A two-helix minibinder against a putative restriction endonuclease domain-containing protein from Methylobacterium

The target is a putative restriction endonuclease domain-containing protein from Methylobacterium, and the sequence used may be a single domain of it.

Target sequence: MRAAETRDPPMSLDGFLAFLAERPAGERWDLADGVPLMNAQPTRRHDWIQTNILESLRQHRRRHGSPWRPSGPSQVPVPGGARTVAPDILAAPDDGRHDLCVTPAPLVVFEVLSPSDTPRRQTSTLAASAAVTSIRCVVLVRQDRRAVTVHRRSPAGGLSPAACTESVDLPEIGVTLTLAAIYDDIPLP

Starting binder, 64 residues: MSKKMTEKEIEEKIDKILKAVKKIWKAPKKEGYNLDYLSSEEDFKAFAEIDRKDLKEVFEEMNK

The starting design laid two helices and their connecting loop on the target. Helix 1 set Ala20 and Val21 on the target's Pro93, and Lys23 and Ile24 on its Pro67, while Lys13 sat near the like-charged Arg97. In the loop, Tyr33 hydrogen-bonded to the target's Trp68 and Tyr37 packed on its Pro155. Helix 2 placed Phe47, Ile50, Asp51 and Asp54 around the target's Thr133, with Glu57 and Glu61 reaching the backbone of its glycine loop, Gly80 and Gly81. Everything reported here, structures and outcomes alike, was computed from predicted complexes and judged at the interface; nothing was measured. Each round is compared with the reference, meaning the best design up to that point.

1. Round 1 tested E61V, near the end of helix 2. Binding of the target by this binder after the substitution was predicted to deteriorate, and the reference stayed as it was. Glu61 had packed on the target's Leu13 and Gly81 and hydrogen-bonded to the backbone of Gly80 and Gly81. The variant could not be placed with confidence, so no new contacts can be read. Valine cannot form those side-chain hydrogen bonds, which probably contributed.

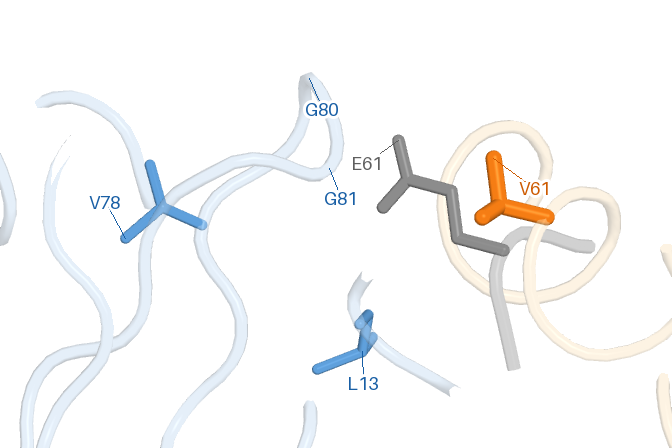
Glu61 (gray) and its replacement Val61 (orange) near the target's Leu13, Val78, Gly80 and Gly81 (blue), with the variant laid onto the earlier pose. Here and below, any dashes link polar atoms that lie close in one sampled model; the discussion ignores those that don't recur across predictions.

2. Round 2 tested I50E, in the middle of helix 2. The substitution was predicted to strengthen binding to the target by a large margin, and it became the new reference. Ile50 had packed on the target's Thr133, which Glu50 only grazed. Nearby, the binder's Asp54 gained a hydrogen bond to the backbone of Thr133. A charged side chain may suit this polar spot better than a greasy one, but the contacts do not explain so large a gain.

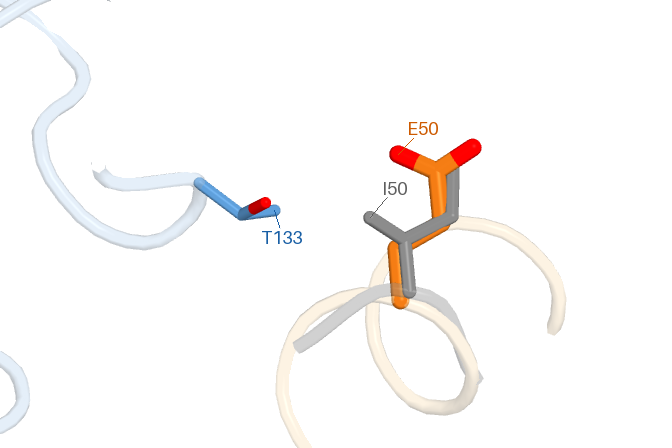
I50E beside the target's Thr133.

3. Round 3 combined S2K/A20I/N34K. In this variant, recognition of the target was predicted to be better, and all three substitutions were carried forward. Residue 2 made no steady contact before or after. Ile20 kept Ala20's packing on the target's Pro93 and Asp95 and added Pro67, as a larger greasy side chain plausibly would. Position 34 lost a backbone pairing with the target's Pro171, and Tyr33 lost its hydrogen bond to Trp68. Lys16 gained one to the backbone of Asp95. The gain belongs to the set, not to any one member.

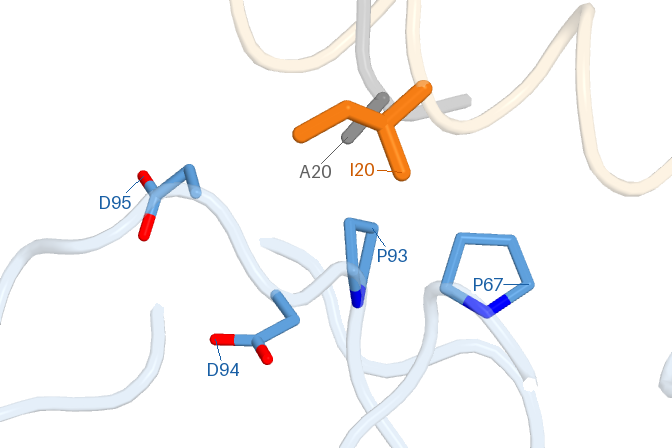
A20I beside the target's Pro67, Pro93, Asp94 and Asp95.

4. Round 4 tested F47W alone, on helix 2. Binding of the target by this binder was predicted to deteriorate, so Phe47 stayed. Phe47 had packed on the target's Arg153; Trp47 touched Thr133 and Arg136 as well. Meanwhile, the binder's Tyr37 lost its contacts with the target's Arg152 and Glu172, including a hydrogen bond to Glu172. The bulkier ring may have disturbed its surroundings, making its own extra contacts a poor bargain.

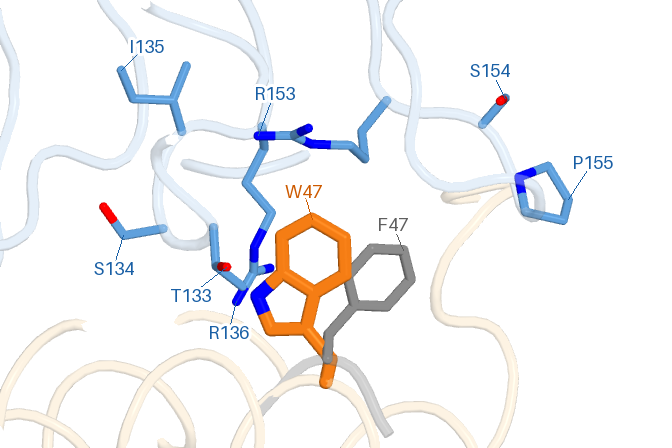
F47W among the target's Thr133, Ser134, Ile135, Arg136, Arg153, Ser154 and Pro155.

5. Round 5 combined K23A/F47W/D51N. Together they were predicted to weaken binding to the target severely, and the reference was kept. No confident placement emerged. At stake were Lys23's packing on the target's Pro67 and a dense cluster at Asp51: hydrogen bonds to Thr133 and to the backbone of Ser134, plus a salt bridge with Arg136. Asparagine carries no charge to keep that salt bridge. F47W alone had cost less, but the extra loss cannot be divided between the other two changes.

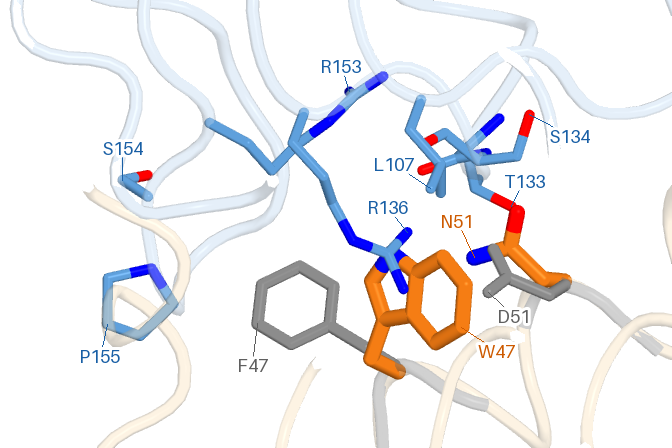
D51N and F47W, laid onto the earlier pose, near the target's Leu107, Thr133, Ser134, Arg136, Arg153, Ser154 and Pro155.

6. Round 6 combined Y33H/F47W/V58I. In this variant, recognition of the target was predicted to be far poorer, and nothing was carried forward. The model again found no trustworthy placement. In the reference, Tyr33 packed on the target's Asp169 and Pro171, and Val58 on its Pro77. The drop exceeded that of F47W alone, but the contacts cannot show whether position 33, position 58 or the combination was responsible.

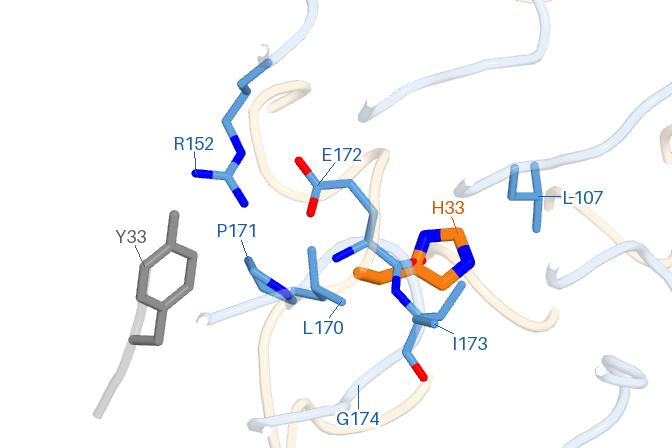
Y33H, laid onto the earlier pose, near the target's Leu107, Arg152, Leu170, Pro171, Glu172, Ile173 and Gly174.

7. Round 7 paired L55I/V58R, both on helix 2. Binding of the target by this binder was predicted to deteriorate greatly, and the reference held. Leu55 had packed on the target's Pro104 and Ala105, and Val58 on Pro77; neither replacement could be placed reliably. A long charged arginine is probably a poor stand-in for valine against proline, though the pair was never separated.

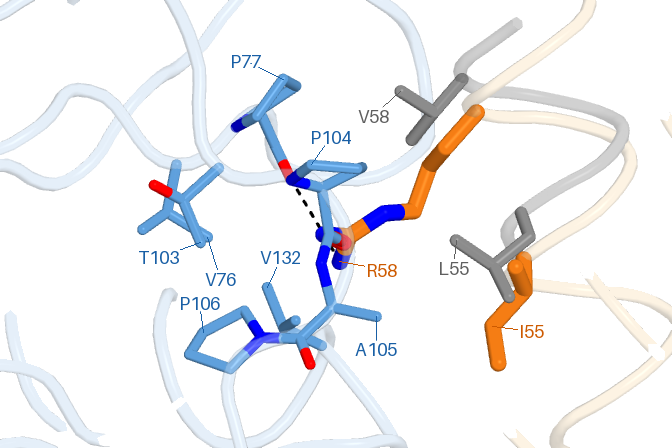
V58R and L55I near the target's Val76, Pro77, Thr103, Pro104, Ala105, Pro106 and Val132.

8. Round 8 combined M1F/I20K/K29I. These substitutions were predicted to weaken binding to the target severely, and none was kept. Met1 had no steady contact and Lys29 only grazed the target's Pro171, whereas Ile20 packed on Pro67, Pro93 and Asp95. The variant had no dependable placement. Lysine's charge probably suits the two prolines badly, but the three effects remain entangled.

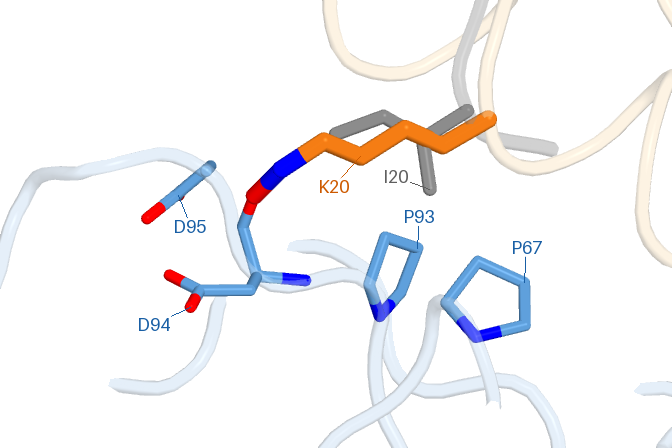
I20K beside the target's Pro67, Pro93, Asp94 and Asp95.

9. Round 9 paired K29E/Y37F, both in the loop. In this variant, recognition of the target was predicted to be far poorer, and the reference was unchanged. Glu29 lost the slight touch on the target's Pro171. Tyr37 had packed along Arg152 to Pro155 and on Glu172, with a hydrogen bond to Glu172; Phe37 kept only the packing on Glu172. Phenylalanine lacks the hydroxyl needed for that hydrogen bond, a likely part of the cost.

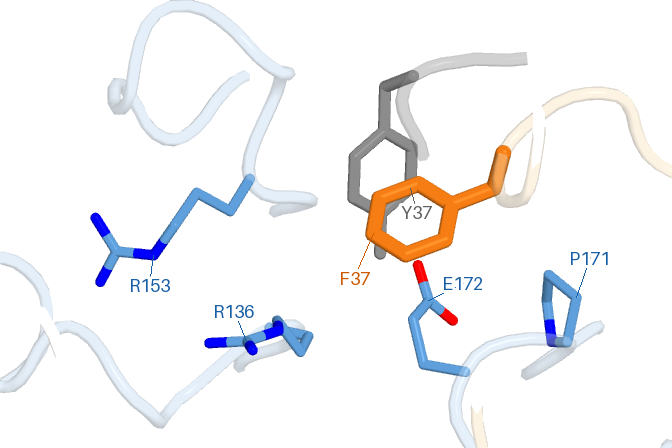
Y37F near the target's Arg136, Arg153, Pro171 and Glu172, with the old binder laid onto the new pose.

10. Round 10 tested K29E by itself. Binding of the target by this binder was predicted to deteriorate, though less than with Y37F added, and Lys29 stayed. The direct contact lost was slight, but Leu35 also let go of the target's Pro171 and Glu172, and Tyr37 lost its hydrogen bond to Glu172. Replacing a positive charge with a negative one near acidic Glu172 may have been unfavorable.

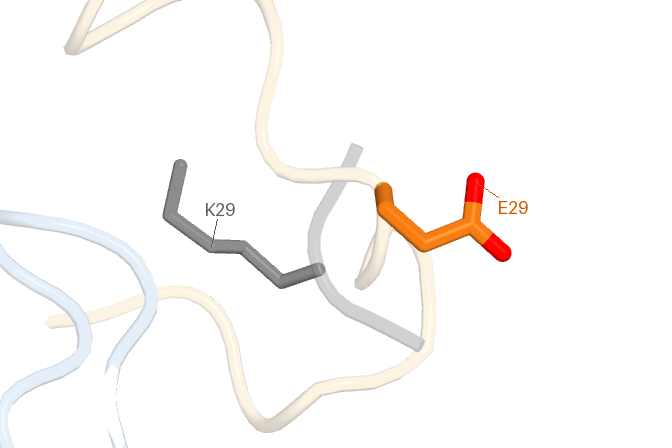
K29E, with the old binder laid onto the new pose and no target residue close enough to be drawn.

11. Round 11 tested D54S, on helix 2. The substitution was predicted to weaken binding to the target, and Asp54 was retained. Asp54 had packed on the target's Pro79 and Thr133 and hydrogen-bonded to both the side chain and the backbone of Thr133. Ser54 kept only the packing on Thr133. Serine's shorter, uncharged side chain was probably a weaker partner here.

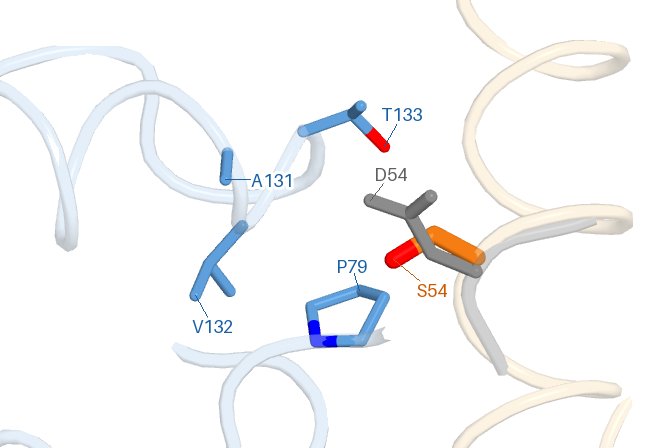
D54S beside the target's Pro79, Ala131, Val132 and Thr133.

12. Round 12 paired Y37W/S39G in the loop. In this variant, recognition of the target was predicted to be better, and both substitutions entered the reference. Trp37 gave up Tyr37's hydrogen bond to the target's Glu172 and settled on Arg152, Asp169 and Pro171. Residue 39 had no steady contact either way, while Leu38 gained packing on Pro171 and Glu172. Tryptophan's broad aromatic surface may suit this stretch, but glycine's share is unknown.

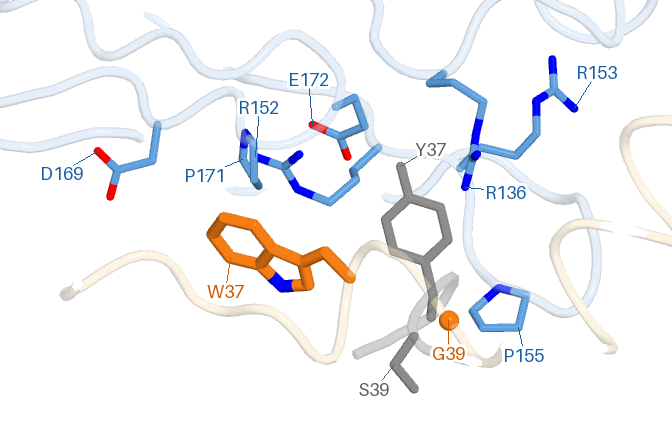
Y37W and S39G near the target's Arg136, Arg152, Arg153, Pro155, Asp169, Pro171 and Glu172.

13. Round 13 combined K16E/Y33H/D51N. Binding of the target by this binder was predicted to deteriorate, and all three were dropped. Glu16 lost Lys16's hydrogen bond to the backbone of the target's Asp95. His33 kept only Pro171, where Tyr33 had also hydrogen-bonded to Thr176 and the backbone of Val175. Asn51 lost the hydrogen bond to the backbone of Ser134. Lost polar contacts at all three positions plausibly added up, with no way to rank them.

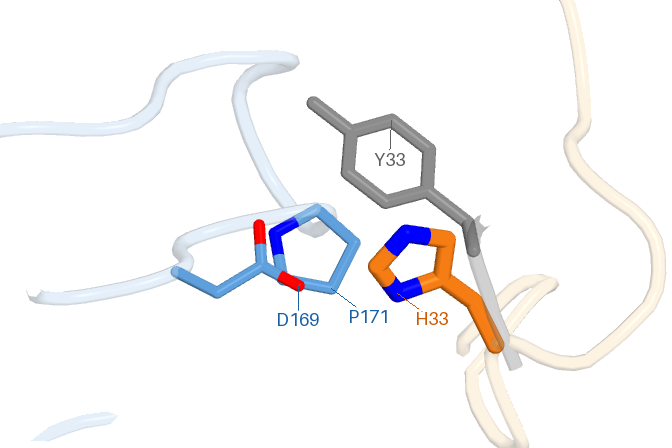
Y33H beside the target's Asp169 and Pro171, with the old binder laid onto the new pose.

14. Round 14 combined I17V/K29V/W37K/E57Y. Together they were predicted to weaken binding to the target severely, and the reference stood. Val17 kept its packing on the target's Pro93 and Asp95, and Tyr57 exchanged a hydrogen bond to the backbone of Gly80 for one to Gly81. Val29 lost its slight contact. Lys37 barely reached Pro171, where Trp37 had also covered Arg152 and Asp169. The missing aromatic surface is a plausible cause, but not an isolated one.

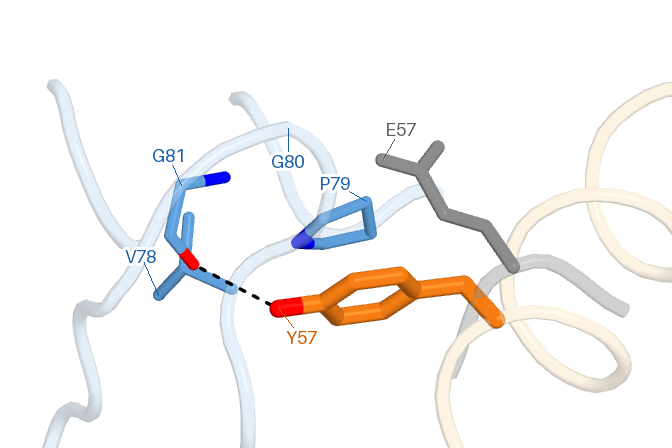
E57Y beside the target's Val78, Pro79, Gly80 and Gly81.

15. Round 15 combined K13R/K16E/L38I/D43I. In this variant, recognition of the target was predicted to be better, and all four substitutions were carried forward. Arg13 formed a salt bridge with the target's Asp95 while staying close to like-charged Arg97, and Glu16 formed one with Arg97. Ile38 and Ile43 kept their predecessors' packing, on Pro171 and Glu172 and on Pro155 respectively. The better-matched charges are a reasonable explanation, though the set was not dissected.

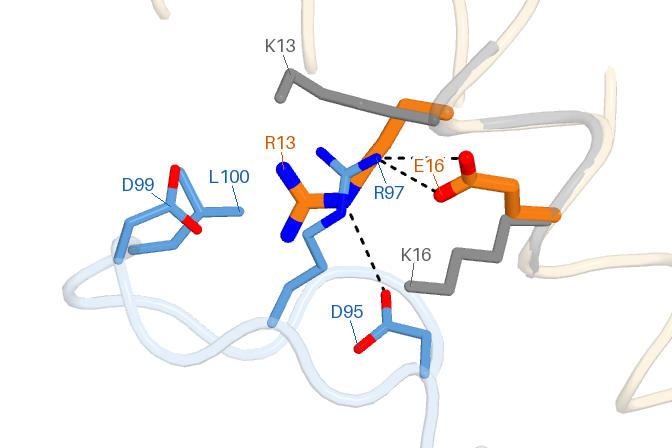
K13R and K16E near the target's Asp95, Arg97, Asp99 and Leu100.

16. Round 16 combined E16D/Y33F/M62F/K64F. Binding of the target by this binder was predicted to deteriorate, and the reference was kept. Asp16 preserved the salt bridge with the target's Arg97. Phe33 added Arg152 to its packing, Phe62 added Leu13 and Leu17, and Phe64 reached Leu100. Against these gains, Lys30 lost a hydrogen bond to Thr176. On balance, the contacts do not explain the result.

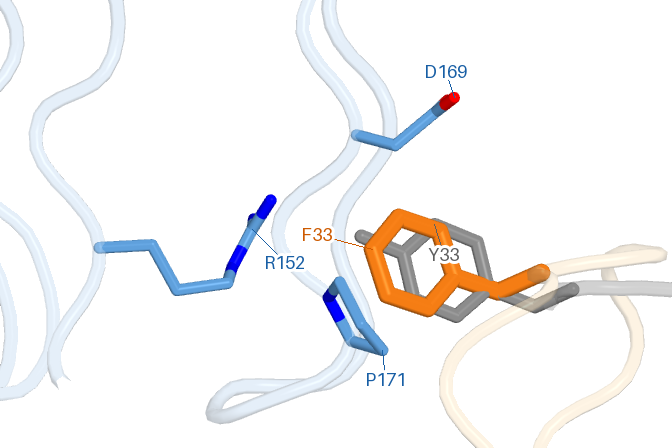
Y33F beside the target's Arg152, Asp169 and Pro171.

17. Round 17 combined I17L/I20R/Y33D/E57R. These substitutions were predicted to weaken binding to the target severely, and none was adopted. Arg20 hydrogen-bonded to the backbone of the target's Asp94 but lost the packing on Pro67 and Pro93. Asp33 barely touched Pro171, and Arg57 lost the hydrogen bond to the backbone of Gly80. Leu17 packed on Asp95, yet Glu16's salt bridge with Arg97 disappeared. Swapping greasy and aromatic surface for charge probably hurt, though the shares are unknown.

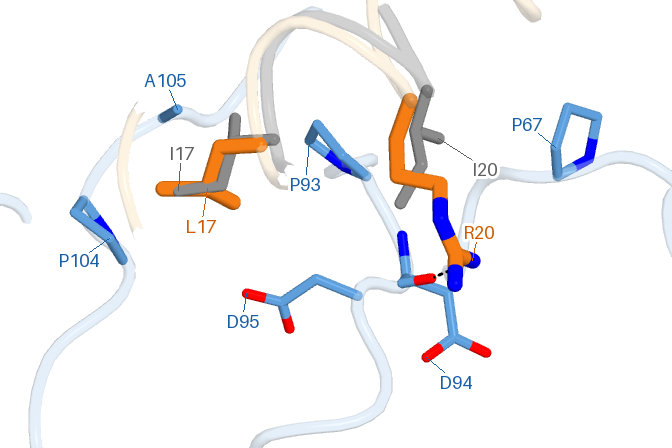
I20R and I17L near the target's Pro67, Pro93, Asp94, Asp95, Pro104 and Ala105.

The best design overall was the reference set in round 15, predicted to bind far better than the starting design.

Final binder: MKKKMTEKEIEERIDEILKIVKKIWKAPKKEGYKLDWIGSEEIFKAFAEEDRKDLKEVFEEMNK

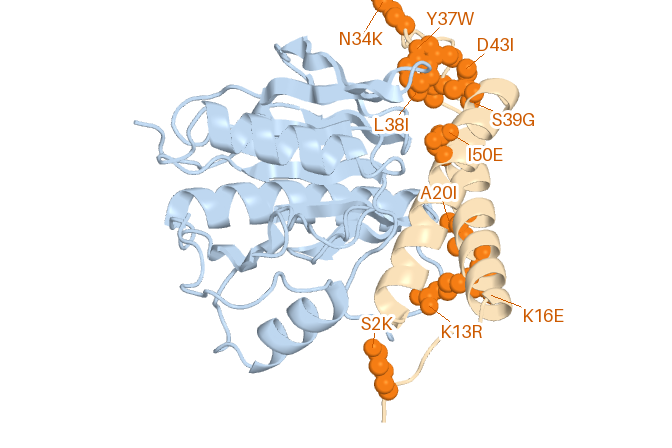
The whole final complex, with the target in pale blue, the binder in pale orange and the side chains that differ from the start as orange spheres.

What this target wants from a binder, as far as the predictions show, is greasy packing on its prolines, framed by well-placed charges. On helix 1, they favor isoleucine at position 20, against the target's Pro67 and Pro93; lysine and arginine there appeared only in variants that fared far worse. Arg13 and Glu16 work as a pair facing Asp95 and Arg97. Glutamate at 16 without Arg13 made no steady contact, so the two are best considered together.

In the loop, the predictions favor an aromatic residue at 37, with tryptophan the best seen, and tyrosine at 33, where histidine, phenylalanine and aspartate all came in losing combinations. Lysine is the safer choice at 29: glutamate alone was unfavorable, and isoleucine and valine fared no better in company.

On helix 2, the clearest single results favor Glu50, Phe47 rather than tryptophan, and the acids Asp54 and Glu61, which serve Thr133 and the glycine loop. Asp51 also looks worth keeping for its contacts with Thr133, Ser134 and Arg136, as does Glu57 for Gly80, though neither was tested alone. Leu55 and Val58 are best left as small greasy contacts for Pro104 and Pro77. The main things to avoid are charge against the prolines, loss of the acids around Thr133, and the assumption that a bigger side chain with more contacts will improve predicted binding.